Researcher: The binder covers a mostly helical patch, with an adjoining loop, on a glutaredoxin family protein from Planctomycetota. The binder itself is a helical miniprotein of 80 residues.

Target sequence: MKIRIYSRQGCHLCEHAIDLVQSFRDDSEVVDVDSDPELIAQYGHRVPVIEIDGQSVLEGRIDESNVRRVLAEH

Starting design: SEELRRVAERFEELAERFEEIVARLPSDDELVQKLREAFEALEYYLEAILEDPDPELIERFFKVADYMERLMEKLERRLQ

The two are predicted to dock like this:
């Protein structure tokens, strides 16, 4: 199970999502969307976005119950 | 403002080219799908800039616009 968190600096929702996901899986990857115009186009207006095995499963305002659910489903 | 004029002019140029391209190519083409995603992002940033002309939003708008133009150049070559 591969977990990615699309994020940007200065995003409080992103910081919260990163902390939540990493409390369950410390091997999750954080990706800075502002590093690549393609990532800005795909994710920049949606951050934070959590991907599991290449599928977007959660975005925006993310809470613990939703993180537990998507991790259990994968 | 002059910056809002630049944003609006860039958007109108890209929107016109976008419509011409997508009218002539299959909607399931991988680059066409990336172009549609880029245009949706561009629309989002335009709307957000019109509500609050934040320099960071304007910078992101132009980065997406340049990426979208590169996609369109590739697709326009196919239409040659």

How does it sit on that surface?

Modeller: Its second and third helices lie across the target's Ile40 and Ala41, with Arg8, Asp34, Glu38 and His45 around them. All structures and changes in binding here are computed predictions, not laboratory measurements. Each mutant is compared with the working design, the best one up to that point.

Researcher: What does A41V do in the binder's second helix?

Modeller: It is predicted to weaken binding greatly. The binder's Ala41 rests against the target's own Ala41, and with valine there is no reliable bound arrangement. The helices probably come too close for a branched side chain.

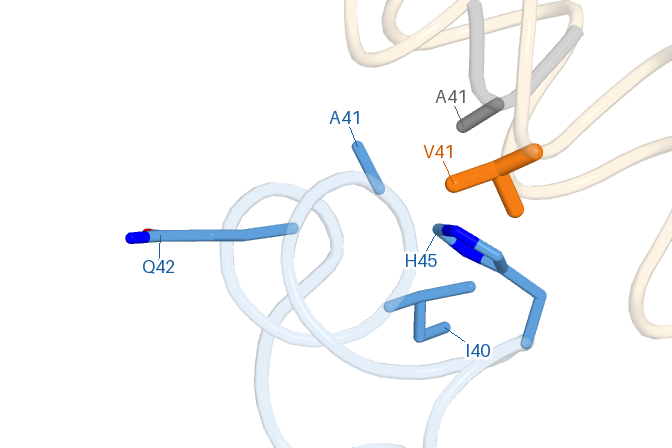
A41V near the target's Ile40, Ala41 and His45, with the old side chain gray, the new one orange and target residues blue. Here and below, any dashes link polar atoms that lie close in one sampled model; the text counts only contacts that most of the models share.

Researcher: And V64Y, in the third helix?

Modeller: The modelled interface deteriorates sharply. Val64 nestles against the target's Ile40 and Ala41, whereas the tyrosine mutant cannot be placed with confidence. A large ring likely overfills the space.

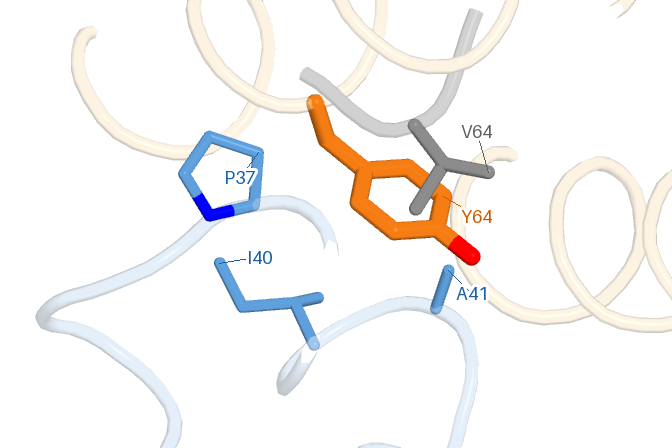
V64Y beside the target's Pro37, Ile40 and Ala41.

Researcher: How about Y45D, in the second helix?

Modeller: Predicted binding is weaker. Tyr45 lies on the target's Ile40 and hydrogen-bonds to the backbone of its His45, while aspartate makes no lasting contact. The binder's Arg60 also leaves Ile40, though its Tyr67 picks up target Pro37. A short, charged group seems a poor cover for this nonpolar spot.

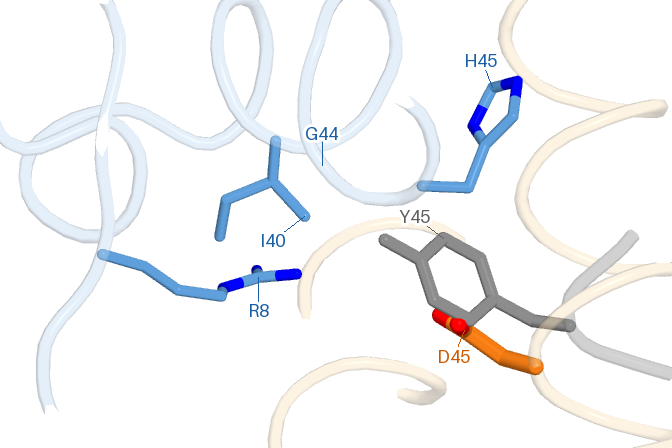
Y45D with the target's Arg8, Ile40, Gly44 and His45.

Researcher: What happens with the charge reversal R60E in the third helix?

Modeller: It is predicted to destabilize the complex severely. Arg60 forms a salt bridge with the target's Asp34 and leans on its Ile40 and Arg8, despite sharing the latter's charge. Glutamate gives no dependable pose, plausibly because it is shorter and repels Asp34.

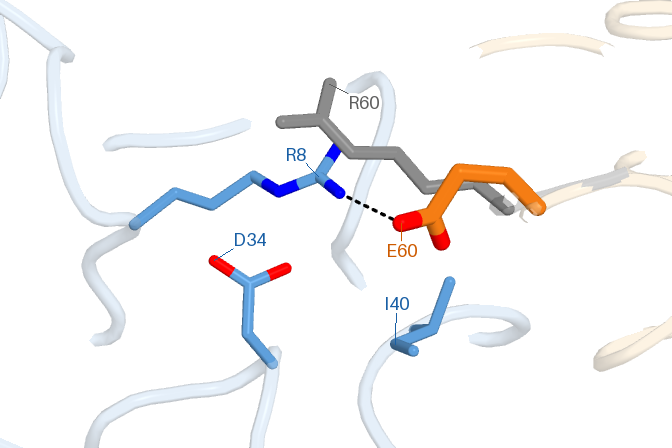
R60E among the target's Arg8, Asp34 and Ile40.

Researcher: And L57H, earlier in that helix?

Modeller: Predicted binding is about the same. Neither leucine nor histidine touches the target consistently, so the starting sequence remains the working design.

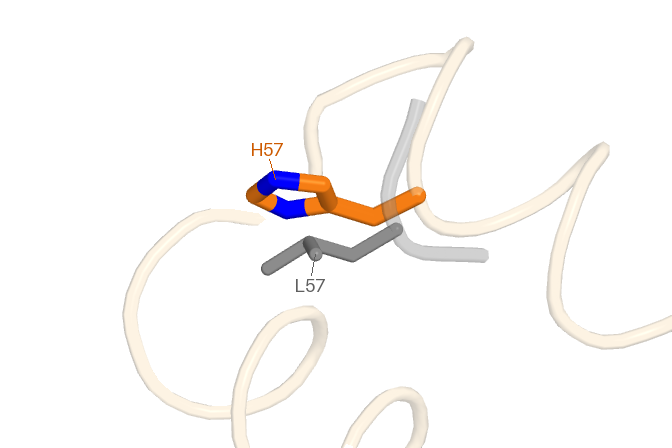
L57H, with no target residue close enough to draw.

Researcher: What about Y45F?

Modeller: The modelled interface improves. Phenylalanine gives up the hydrogen bond to the backbone of target His45, but keeps the contact with Ile40 and adds one with Gly44. Without the hydroxyl, the ring may settle more snugly on the surface. Y45F joins the working design.

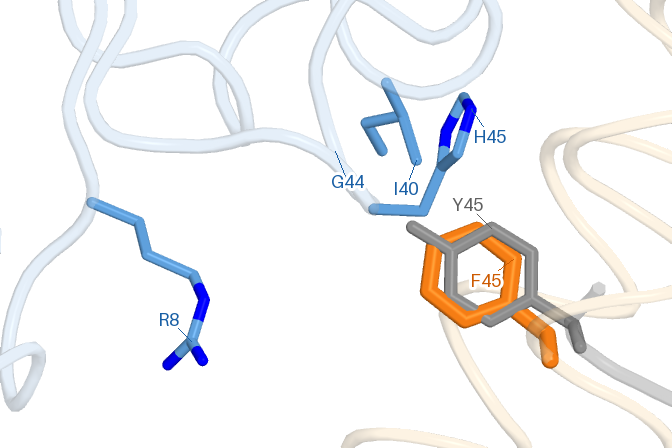
Y45F against the target's Arg8, Ile40, Gly44 and His45.

Researcher: And a larger ring there, F45W?

Modeller: That is predicted to weaken binding. Tryptophan keeps the target's Ile40 and Gly44 and reaches His45 too, but the binder's Lys63 loses its hold on Ile40. The extra bulk may disturb how the neighbouring helix sits.

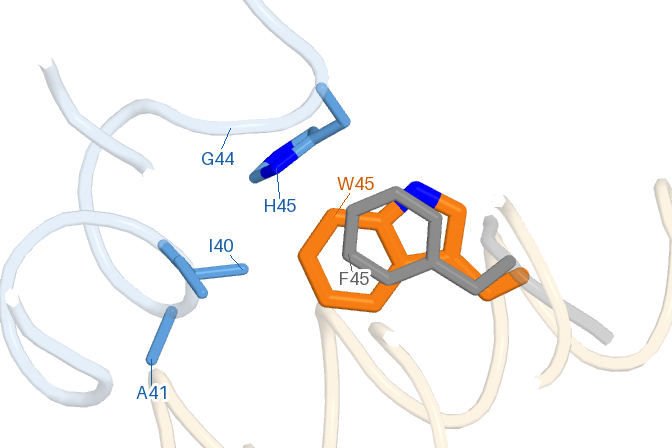
F45W with the target's Ile40, Ala41, Gly44 and His45.

Researcher: How does A41S fare?

Modeller: Predicted binding is weaker. Serine touches the target's Ala41 just as alanine does, so the contacts offer little explanation. Its hydroxyl finds no hydrogen bond with the target in this mutant, and burying it unpaired could carry a cost.

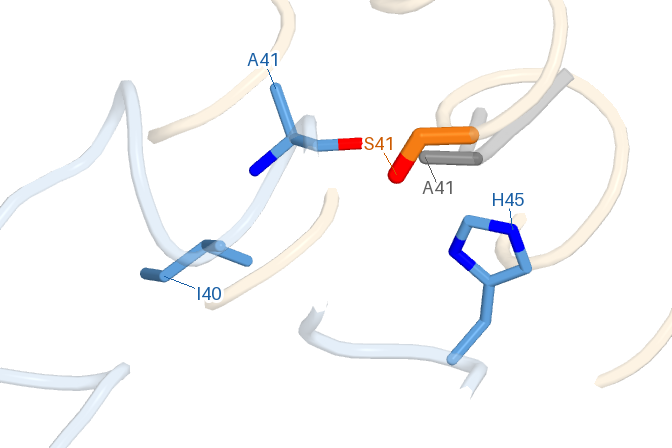
A41S facing the target's Ile40, Ala41 and His45.

Researcher: What does L57D do?

Modeller: It is predicted to stabilize the complex, although aspartate, like leucine, has no consistent contact with the target. Elsewhere, the binder's Arg60 gains a hydrogen bond to the backbone of target Gln9, and its Glu40 meets target His45, while its Glu37 leaves target Gln42. The effect looks indirect. An aspartate near the start of a helix can steady it, and this one might also orient Arg60. L57D is carried forward alongside Y45F.

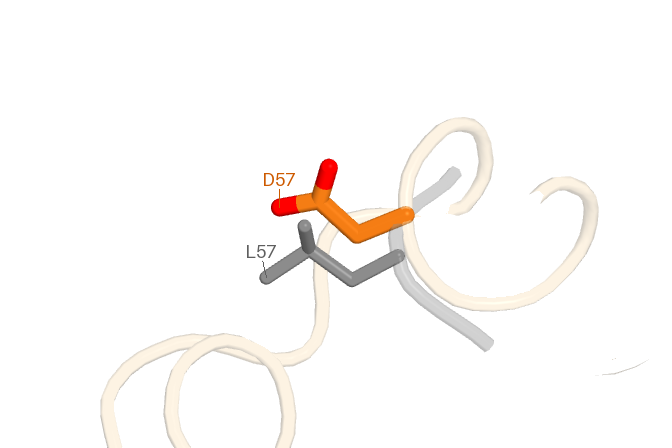
L57D, with no target residue near enough to show.

Researcher: And A41N?

Modeller: The modelled interface deteriorates badly. Asparagine keeps alanine's contacts with the target's Ala41 and His45, and adds hydrogen bonds to His45 and to the backbone at Ala41, Gly44 and His45. The binder's Glu40, however, loses His45. The new bonds apparently cannot pay for fitting a larger group into so tight a gap.

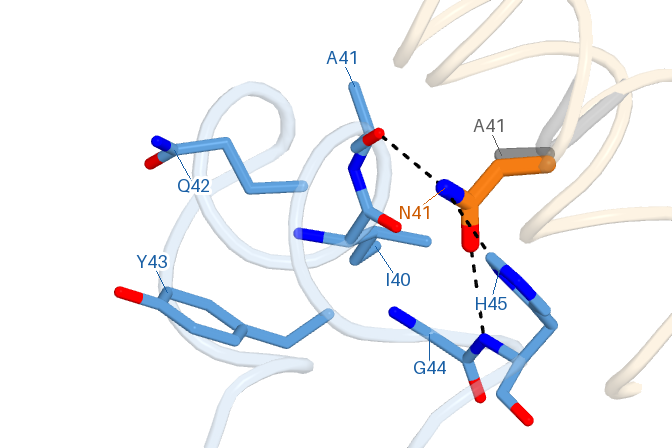
A41N with the target's stretch from Ile40 to His45.

Researcher: What about Y67K, in the third helix?

Modeller: Predicted binding is far weaker. Tyr67 spreads over the target's Glu38 and Ala41, and with lysine no trustworthy complex emerges. Lysine could in principle pair with Glu38, but the ring's broad face seems to matter more.

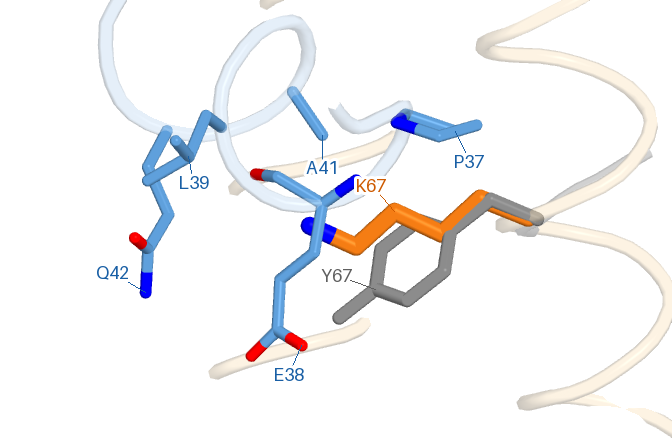
Y67K, laid onto the earlier design's pose, near the target's Pro37, Glu38 and Ala41.

Researcher: And M72L, further along?

Modeller: The modelled interface is essentially unchanged. One nonpolar residue replaces another, and neither engages the target steadily. The working design keeps methionine.

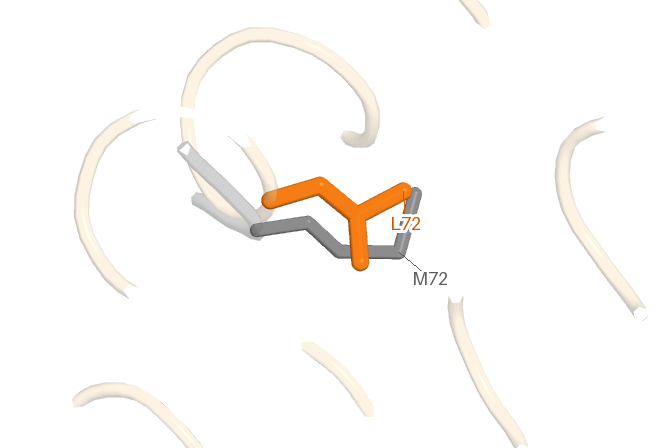
M72L, with no target residue within drawing range.

Researcher: How does K34Y turn out, in the second helix?

Modeller: It is predicted to destabilize the complex markedly. Lys34 makes a salt bridge with the target's Glu38, and tyrosine finds no stable partner. The binder's Tyr44 gains a hydrogen bond to target Arg8, while its Glu40 slips off target His45. Losing the charge pair is the likeliest cause.

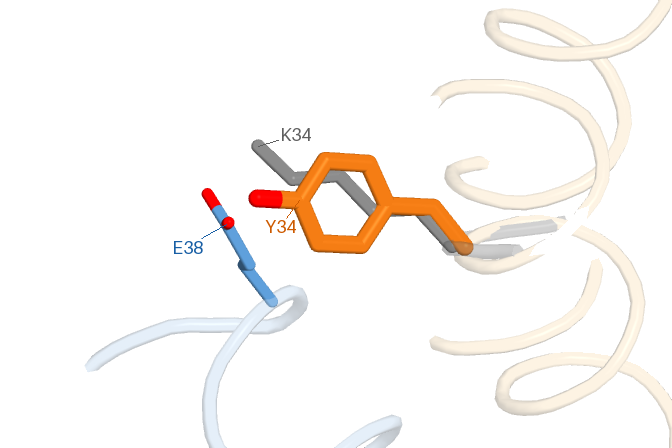
K34Y opposite the target's Glu38.

Researcher: What if the hydroxyl goes back on, with F45Y?

Modeller: Predicted binding is weaker. Tyrosine keeps the target's Ile40 but loses Gly44. The binder's Glu40 also parts from target His45, and its Arg60 from the backbone of target Gln9. This agrees with the earlier comparison, so phenylalanine is favored with or without L57D.

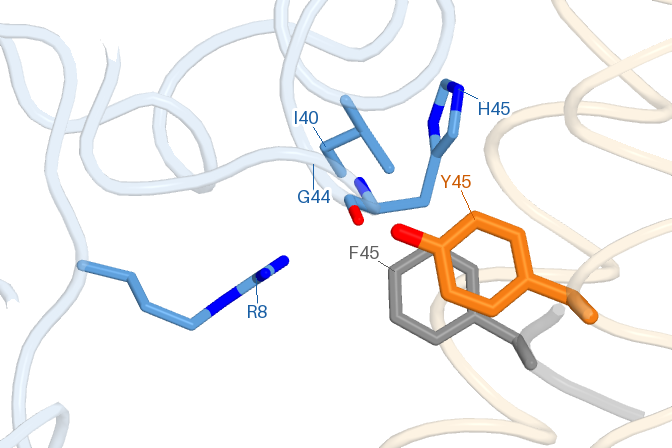
F45Y beside the target's Arg8, Ile40, Gly44 and His45.

Researcher: And A38L, also in the second helix?

Modeller: It is predicted to weaken binding a great deal. Leucine, like alanine, only grazes the target's Ala41, but the neighbours shift. The binder's Tyr67 moves from target Ala41 to Pro37, its Lys63 trades Pro37 for a hydrogen bond to the backbone of target Asp34, and its Glu40 loses target His45. The added bulk probably nudges the third helix out of place.

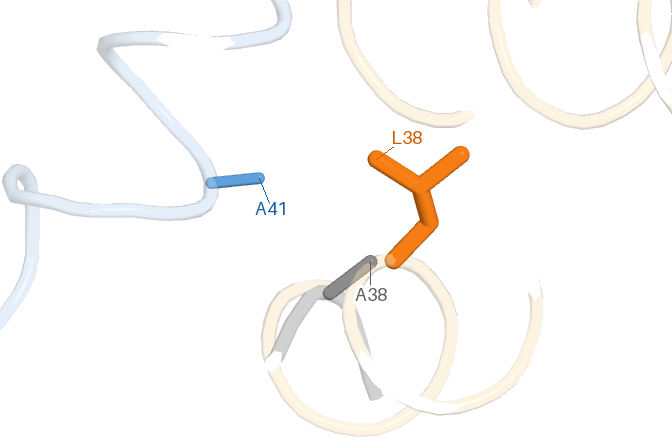
A38L near the target's Ala41.

Researcher: What does R6E do in the first helix?

Modeller: Predicted binding hardly changes. Neither residue keeps contact with the target, which may be why the reversed charge matters so little. The change is not kept.

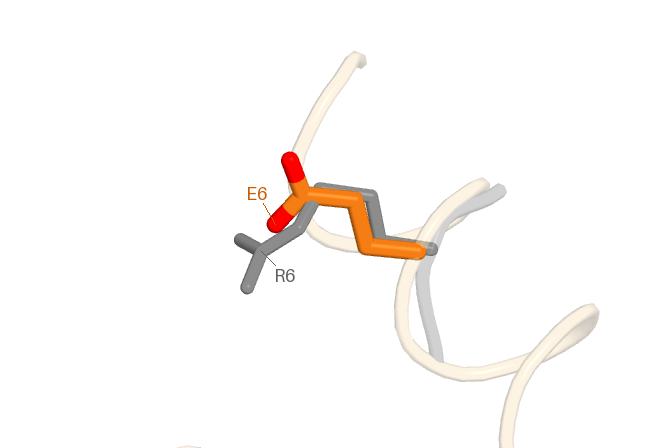
R6E, with no target residue close enough to appear.

Researcher: What about A41S in the present working design?

Modeller: Here it is predicted to strengthen binding. Serine retains alanine's contacts with the target's Ala41 and His45 and now hydrogen-bonds to the backbone of Ile40. The binder's Lys34 and Glu37 both come against target Gln42, with Lys34 adding a backbone hydrogen bond, while its Glu40 leaves target His45. Only L57D distinguishes this from the earlier serine mutant, so it may shift the fit enough to give the hydroxyl a partner. A41S enters the working design.

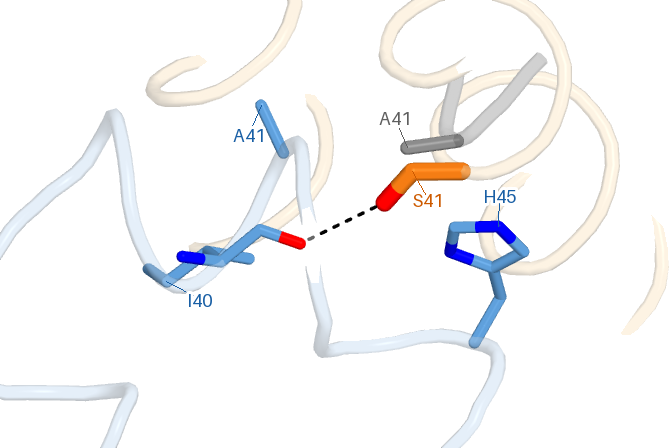
A41S alongside the target's Ile40, Ala41 and His45.

Researcher: And Y44H, in the same helix?

Modeller: The modelled interface deteriorates. Tyr44 rests on the target's His45 and hydrogen-bonds to its Arg8, whereas histidine keeps only His45, presumably being too short to reach both. The binder's Lys34 also loses target Gln42, and its Glu37 loses a hydrogen bond to target His45, although its Ser41 gains one to the backbone of target Ala41. Tyrosine stays.

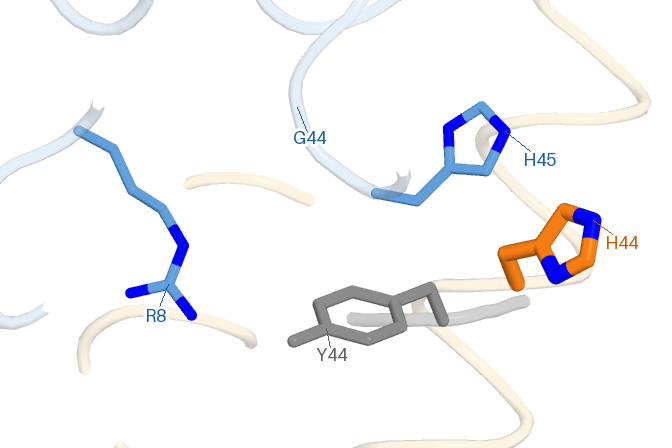
Y44H with the target's Arg8, Gly44 and His45.

Researcher: Which design comes out best overall?

Modeller: The one carrying Y45F, L57D and A41S. Its predicted binding is far stronger than the starting design's, and its interface is modelled with confidence.

Final design: SEELRRVAERFEELAERFEEIVARLPSDDELVQKLREAFESLEYFLEAILEDPDPEDIERFFKVADYMERLMEKLERRLQ

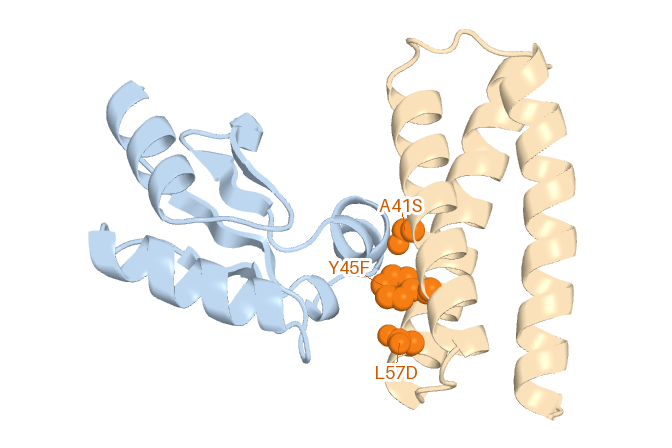
The whole final complex, with the target pale blue, the binder pale orange and the side chains that differ from the start as orange spheres.

Researcher: So what does this target want from a binder?

Modeller: The predictions favor a close, largely nonpolar fit over the target's Ile40 and Ala41. On the binder, that means a compact Val64, the broad ring of Tyr67, and phenylalanine at position 45 rather than tyrosine, tryptophan or aspartate. Positions 38 and 41 do best small, with alanine at 38 and serine at 41, though serine is favored over alanine only with Asp57 present. That aspartate appears to help without touching the target.

Around this centre, the predictions favor long side chains with matching polar partners: the binder's Lys34 for target Glu38, its Arg60 for target Asp34, and its Tyr44 for target Arg8 and His45. Avoid adding bulk at binder positions 38, 41 and 64, breaking either salt bridge, or replacing Tyr44 with a shorter ring or Tyr67 with a flexible chain. Extra hydrogen bonds are not enough in these models when the side chain making them fits poorly.